The surface this binder covers has an aromatic patch, flanked by charged side chains and built from a helical stretch and neighbouring loops. It belongs to an Actinomadura protein, the Activator of Hsp90 ATPase homologue 1/2-like C-terminal domain-containing protein.

Target sequence: MSGARHRLTGRLTVALPSGEAFPLFTAQGERRWVPHWEPSFPAPVADDAEPGTVFQTPDRDHGQTTTWIVVDATPGRRIRYARVTPGVSAGTVSVVLEQAGDHSNVTVTYELTALSDDGAAHLRRFADGYPAFLTGWQDAISQALHAETLDNDGQGPTA

Starting minibinder, 65 residues: PPSEQEEMALETAALLEAGDYERAEEVAEAAFDRGYASIFALYFFNNYPGKGPFINDVIERYRRR

Predicted complex (target, then binder):
């Protein structure tokens, strides 16, 4: 069971052109829409999409930390992360944006290898729920963008 | 401040941690009545991946009603 590998890919739409949508998928940008997203940066970061950037997030089930590394980025087009949760799983997460007029078609791929029998069981369950997970991405982003529109309308420029 | 959907997800997670699956499902279904099902899926698979399947199963049962 350990060593099992899953490649999960799916698509969502974002109501922004790709250059404007891309920042939603950086570690700091995910704070806008991912519930309880708490990235911690061990070193100061000017550009969190720069390849080599390291950050950490809590894994609340295992009481430990997932470490992320930006391994590749083309702003406005794509970003790819390596991630590791020791004793659970490791692999990559890729986000690719294709502009379609005033919105973006976004392809999200998780490719993870289990590091334990517990990790393999969790990955099988994640695979079963992957469509719901990506629908959650789309809806959370949509809600965040809508809330920002209302804030801008209510806060209008002041003289 | 935390959104209502985030607060309900936190409450559901706490109930699951306590083993109170009946109450967890009730809170989750109340959240789904409010349109929060997809956000619950994101929350649990990202923060509590082992509890994601429970939430997904509740979502699927809820949608068939």

The binder's third helix lies across target residues W33, F126, F133 and W137. Its first helix reaches the target's H36, and its fourth sits by the target's D61 and R125.

Nothing here is measured in a lab: every structure and outcome is a computed prediction. Each candidate is made from the best design so far, called the reference, and compared with it.

## Positions 38 and 50

Quick check on S to N at position 38 with G to K at position 50: gain, loss, or wash?

Prediction: Gain. In the third helix, N38 still rests against the target's T135 but lacks serine's hydrogen bond to target D139. In the fourth, K50 keeps the backbone hydrogen bond to target D61 and adds packing that glycine, having no side chain, does not offer. Neither mutation can claim the credit alone, and both are carried forward.

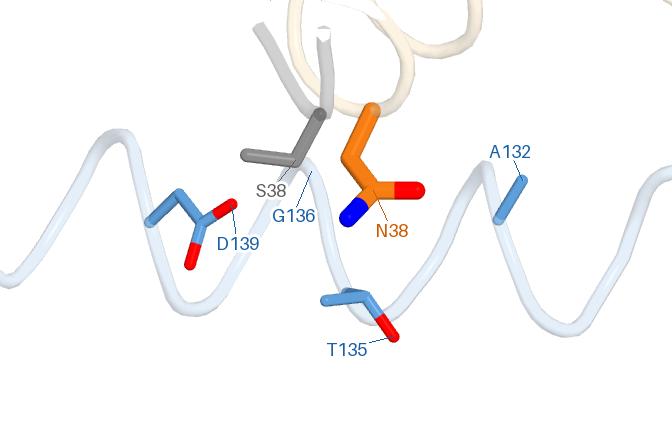
S to N at position 38, with the old side chain gray, the new one orange, and target residues A132, T135, G136 and D139 blue. Throughout, dashed lines are the polar contacts of just the one model drawn; the text follows the consensus of the predictions, so the two can differ.

## Positions 38 and 41

True or false: N to P at position 38 with A to L at position 41 strengthens binding.

Prediction: False; modelled binding is far weaker. In the reference, these positions touch the target's T135 and A132 respectively, but the candidate cannot be placed reliably. Proline may disturb the third helix, or leucine may crowd a space that fits alanine.

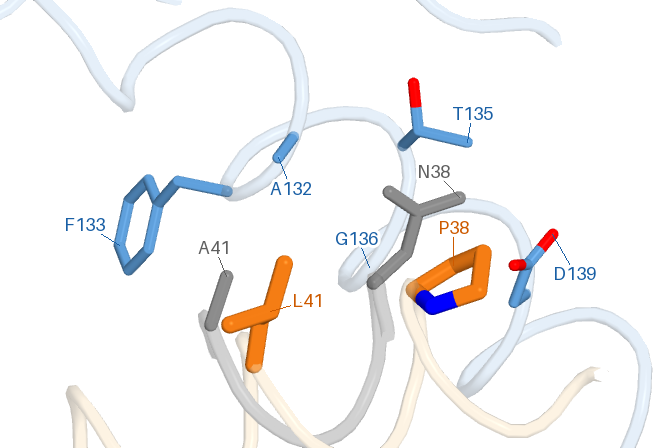
N to P at position 38 and A to L at position 41, overlaid on the reference pose near target A132 and T135.

## Position 50

Relative to the reference, does K to N at position 50 give a tighter or a looser binder?

Prediction: Tighter. Like lysine, asparagine lies against target D61 and hydrogen bonds to it through the backbone, so these contacts do not explain the gain. Elsewhere, binder F45 picks up target G129 and binder N46 picks up target W37, which may reflect a small change in seating. N50 joins the reference.

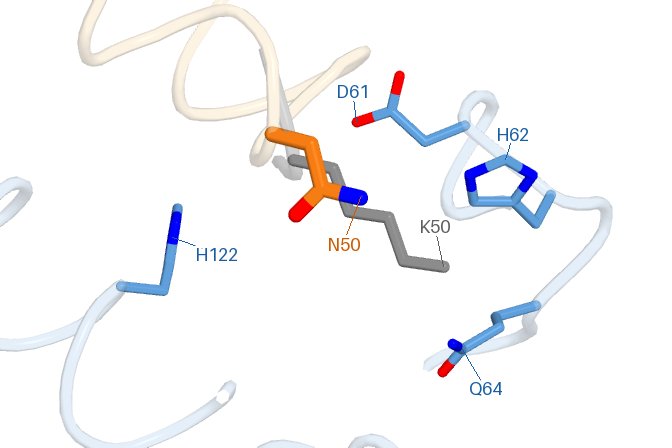
K to N at position 50, with target D61, H62, Q64 and H122.

## Position 56

Is N to L at position 56 a gain, a loss, or a wash?

Prediction: Gain. From the fourth helix, asparagine touches only the target's G129, whereas leucine spreads across its R125, D128 and G129. A glycine leaves a helix surface open, and a nonpolar side chain plausibly covers it well. Binder F45 also shifts from target G129 to R125, and binder L42 loses touch with target W33. L56 is kept.

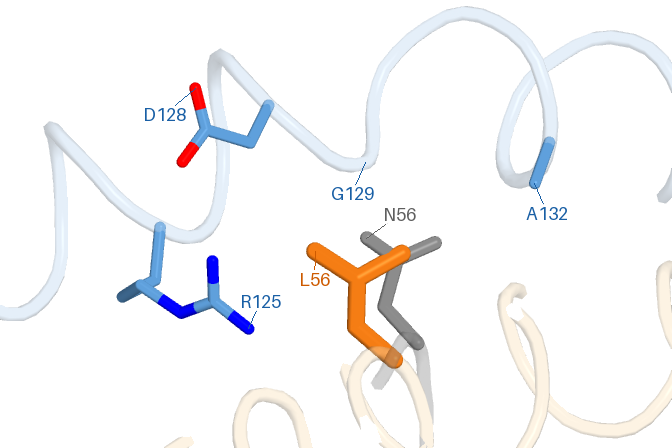
N to L at position 56, with target R125, D128, G129 and A132.

## Position 48

True or false: Y to K at position 48 improves binding.

Prediction: False; binding is expected to fall sharply. Tyrosine, in the loop between the third and fourth helices, leans on the target's R60 and D61. With lysine, no dependable arrangement emerges. A positive charge looks attractive beside that aspartate, but the arginine is equally a neighbour, and the broad ring probably supplies packing that lysine cannot.

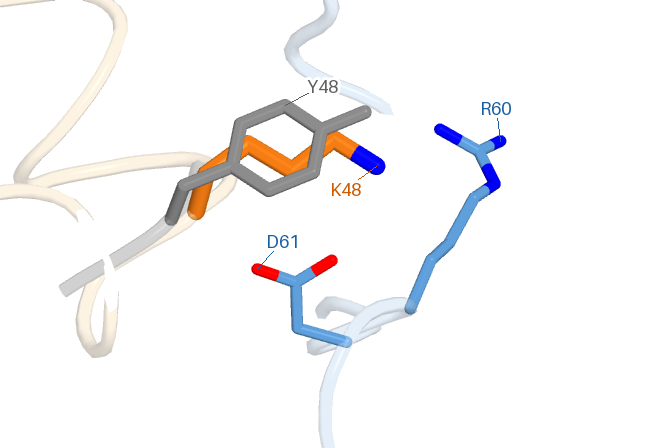
Y to K at position 48, with target R60 and D61.

## Glutamine at 56

Does L to Q at position 56 tighten or loosen binding?

Prediction: Much looser. Leucine's fit over target R125, D128 and G129 gives way to an uncertain placement of the whole binder. Glutamine has comparable size but ends in an amide, like the earlier asparagine, which suggests that nonpolar character matters here.

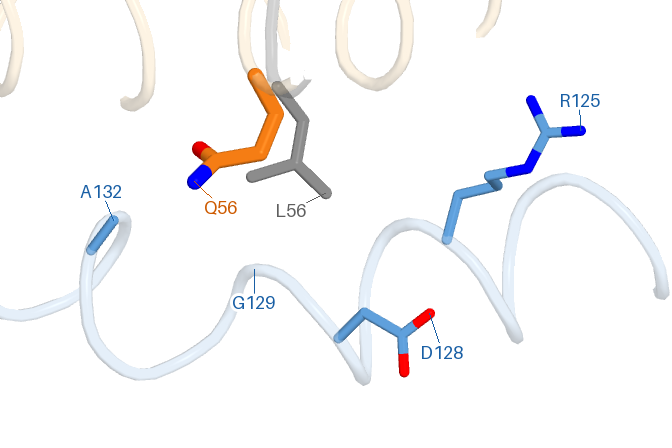
L to Q at position 56, with target R125, D128, G129 and A132.

## Position 17

Consider E to Y at position 17: gain, loss, or wash?

Prediction: A large loss. This first-helix glutamate sits near the like-charged target D61 in the starting design, yet makes no lasting target contact in the reference. The tyrosine variant has no trustworthy bound structure, and the contacts do not explain why.

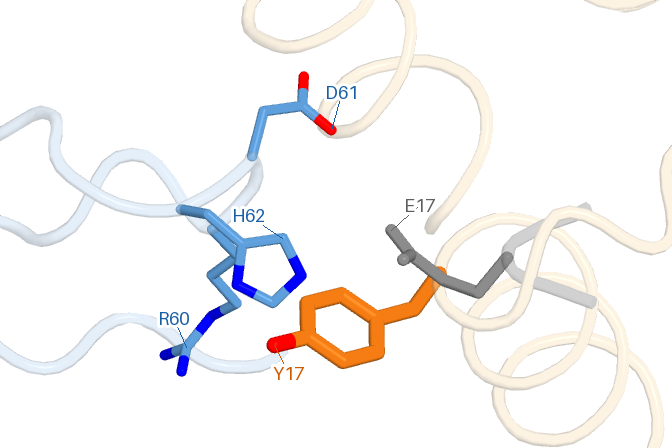
E to Y at position 17, overlaid on the reference pose near target R60, D61 and H62.

## Positions 57 and 60

True or false: D to N at position 57 with E to G at position 60 strengthens binding.

Prediction: False; computed binding is much weaker. Binder D57 forms a salt bridge with target R125, which neutral asparagine only grazes. Binder E60 brushes the same arginine, and glycine loses that contact. The missing charge is a likely cause, though glycine may also loosen the fourth helix.

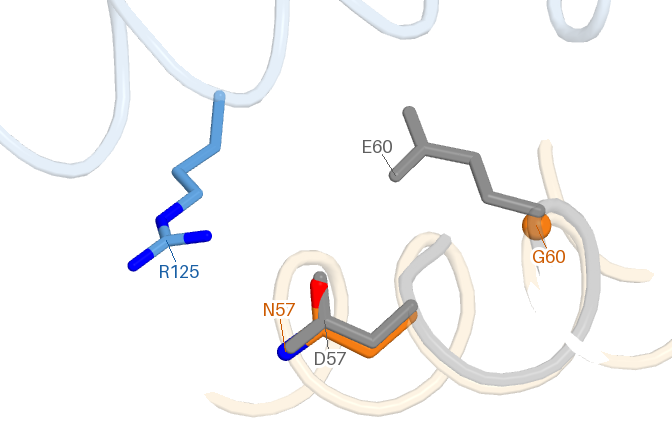
D to N at position 57 and E to G at position 60, with target R125.

## Glutamate at 56

With L to E at position 56, is the binder tighter or looser than the reference?

Prediction: Far looser. The binder no longer settles convincingly on the target. Glutamate could in principle pair with target R125, but the patch leucine covers also includes the acidic D128. Repulsion and the cost of burying a charge may both count against it.

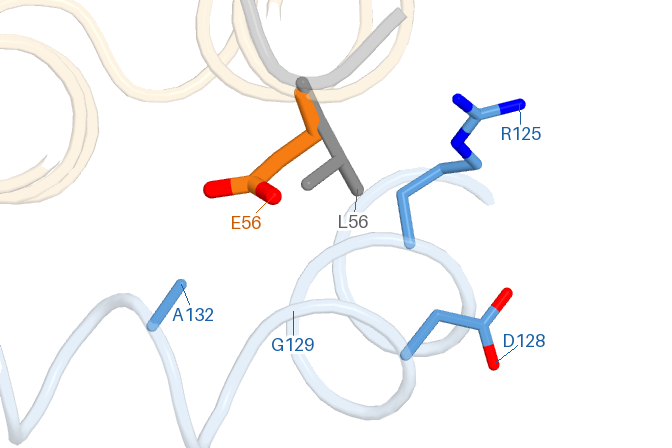
L to E at position 56, with target R125, D128, G129 and A132.

## Positions 6 and 49

Gain, loss, or wash for E to H at position 6 with P to H at position 49?

Prediction: A large loss. In the first helix, position 6 trades a hydrogen bond to target H36 for simple packing. Position 49 leaves target D59, meets the target's H62, V88 and H122, and makes backbone hydrogen bonds to its D61 and H122. More contacts need not make a better design: proline's rigidity at the start of the fourth helix may matter more, although the two mutations cannot be separated.

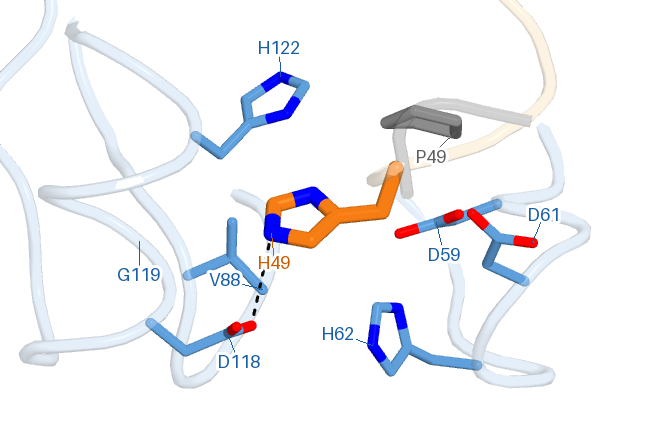
P to H at position 49, with target residues including D59, D61, H62, V88 and H122.

## Positions 6 and 57

True or false: E to F at position 6 with D to P at position 57 improves binding.

Prediction: False; expected binding drops steeply, and the binder's placement becomes unreliable. Phenylalanine cannot reproduce the hydrogen bond to target H36, nor proline the salt bridge to target R125. Proline within the fourth helix may also bend it.

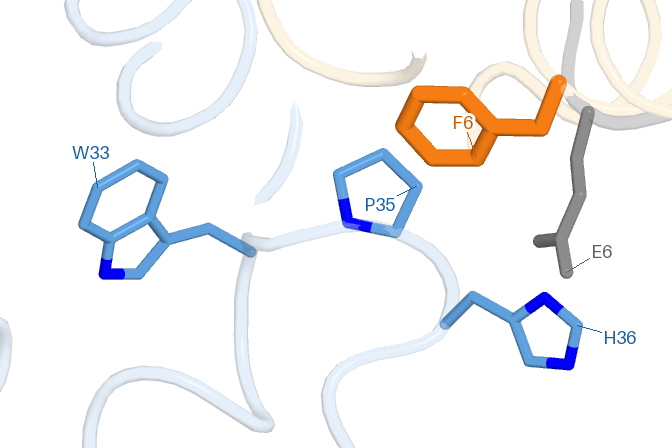
E to F at position 6, with target W33, P35 and H36.

## Positions 48 and 50

Do Y to P at position 48 and N to K at position 50 make a tighter or a looser binder?

Prediction: Far looser. Tyrosine's packing against target R60 and D61 is replaced by glancing contacts. K50 touches target D61 and H62 but lacks the hydrogen bond that N50 makes to target H122 in this reference. Binder N47 also loses its hydrogen bonds to the target backbone at P35 and R60. Since an earlier reference accommodates K50, a loop reshaped by proline is the likelier main cause.

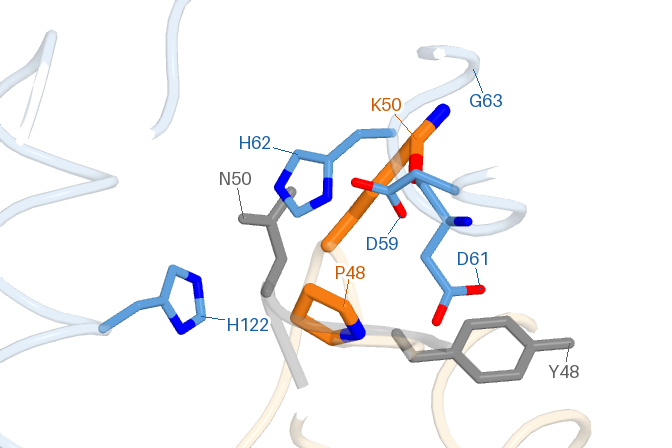
Y to P at position 48 and N to K at position 50, with the old binder overlaid on the new pose near target D59, D61, H62 and H122.

## Position 41

Quick check on A to S at position 41: gain, loss, or wash?

Prediction: Loss. Both side chains sit against target A132, so the contacts show no clear cause. A hydroxyl may be costly to bury against that alanine's methyl group.

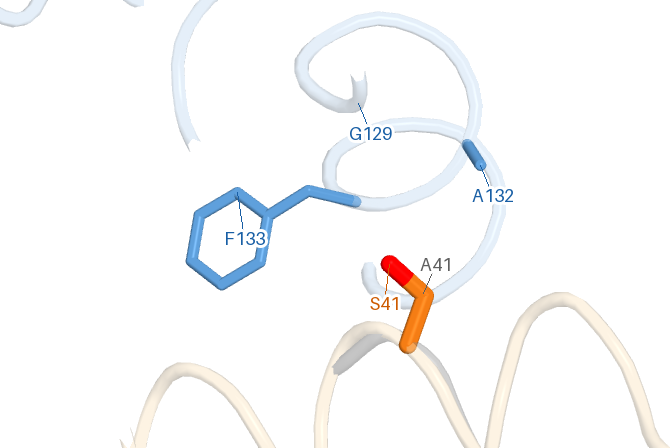
A to S at position 41, with target G129, A132 and F133.

## Position 6

True or false: E to Q at position 6 strengthens binding.

Prediction: False; modelled binding is essentially unchanged. Glutamate's hydrogen bond to target H36 becomes a light touch on the target's P35 and H36. Neither that bond nor the charge seems essential, which hints that the partner mutations matter in the earlier pairs, though rings at position 6 could carry their own cost. The reference keeps E6.

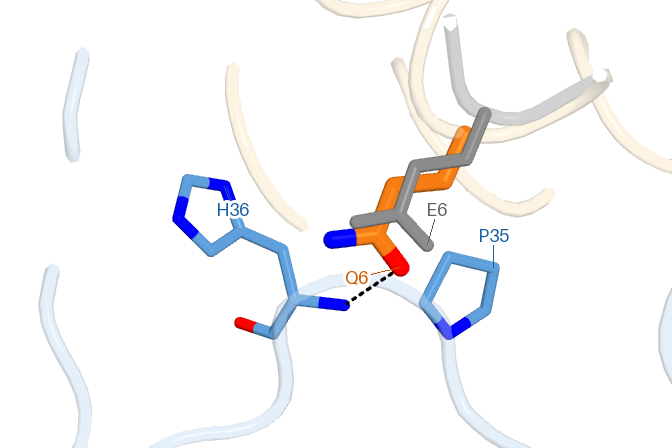
E to Q at position 6, with target P35 and H36.

## Positions 47 and 53

Is the candidate with N to S at position 47 and P to E at position 53 tighter or looser?

Prediction: Much looser. At the end of the third helix, N47 hydrogen bonds to target R60 and the backbone of target P35. The shorter serine retains only a backbone-to-backbone bond with that arginine. In the fourth helix, E53 gains a salt bridge to target R125, but binder D57 loses its own and binder L56 loses contact with the same residue. The new bridge appears merely to displace an old one.

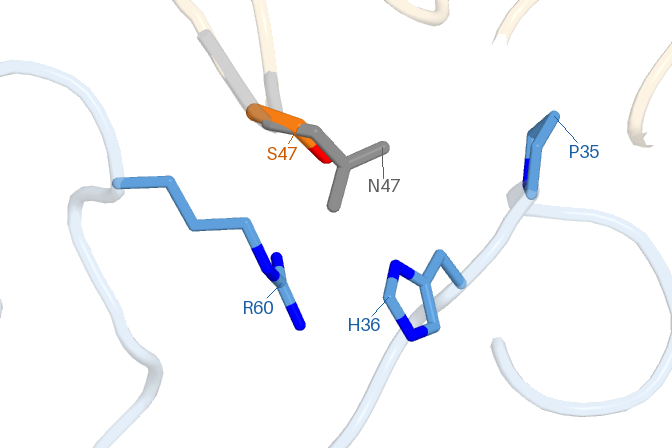
N to S at position 47, with target P35, H36 and R60.

## Positions 49 and 57

What about P to Q at position 49 with D to Y at position 57: gain, loss, or wash?

Prediction: A large loss. Q49 stays against target D59 and adds backbone hydrogen bonds to target D61 and H122, while binder N50 loses its bond to that histidine. Y57 gives up the salt bridge to target R125 and finds no steady partner. Every candidate replacing P49 or D57 fares badly, though always with a second mutation present.

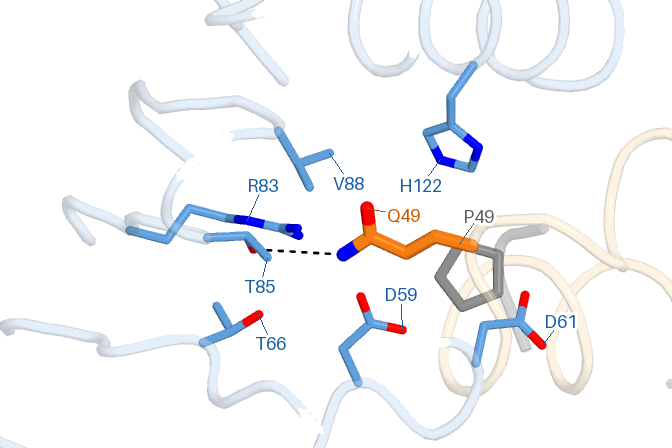
P to Q at position 49, with target residues including D59, D61 and H122.

## Position 38

True or false: N to P at position 38, on its own, improves binding.

Prediction: False; computed binding is far weaker. Proline keeps the contact with target T135 and adds target D139, which binder I39 then loses. Its ring and missing backbone NH may distort this end of the third helix. This mutation could therefore account for the earlier loss alongside leucine at 41, leaving that leucine's effect unknown.

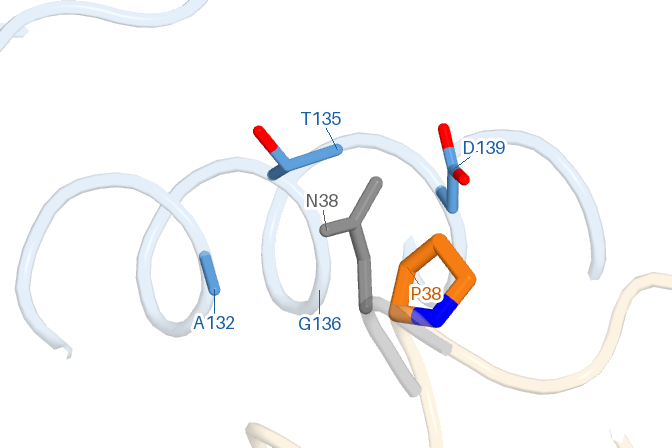
N to P at position 38, with target A132, T135, G136 and D139.

## Positions 10 and 50

Relative to the reference, do L to N at position 10 and N to K at position 50 tighten or loosen binding?

Prediction: Tighter. In the first helix, leucine's packing against target H36 becomes a hydrogen bond from asparagine, a natural partner for histidine. K50 holds on to target D61 but loses the bond to target H122, and binder N47 loses one hydrogen bond to target R60. Because asparagine earlier outranks lysine at 50, N10 is the likelier source of the gain, though it is never tested alone. Both mutations are kept.

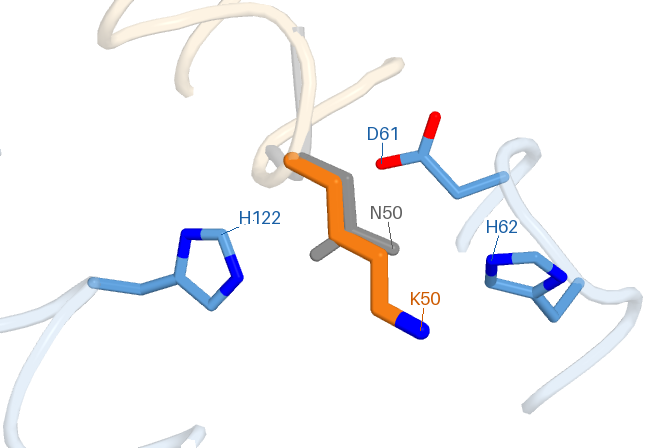
N to K at position 50, with target D61, H62 and H122.

## What does this target want?

This last candidate is the best overall, ranking far above the start with a confidently predicted interface. It carries L to N at position 10, S to N at position 38, G to K at position 50 and N to L at position 56.

Final sequence: PPSEQEEMANETAALLEAGDYERAEEVAEAAFDRGYANIFALYFFNNYPKKGPFILDVIERYRRR

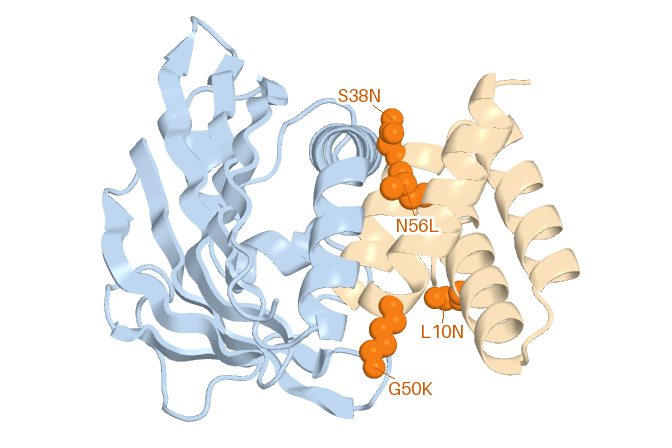
The final complex, with the target pale blue, the binder pale orange, and side chains that differ from the start as orange spheres.

The predictions favor a nonpolar centre with polar partners around it. Binder L42 and F45, never varied here, cover the target's aromatic patch. Beside them, alanine is preferred to serine at 41, against target A132, and leucine is preferred to amides or an acid at 56, over target G129.

Along the target's loops, the favored binder has asparagine at 47 to bond with the backbone, an aromatic ring at 48 against target R60 and D61, and asparagine or lysine at 50 beside that aspartate. Paired mutations give more tentative support to a hydrogen-bonding side chain at 10 for target H36, proline at 49, and an acid at 57 for target R125.

The predictions argue against proline at 38, tyrosine at 17, lysine at 48 and polar side chains at 41 or 56. They also suggest caution with new prolines at 48 or 57, and with any added contact that comes at the expense of an existing one.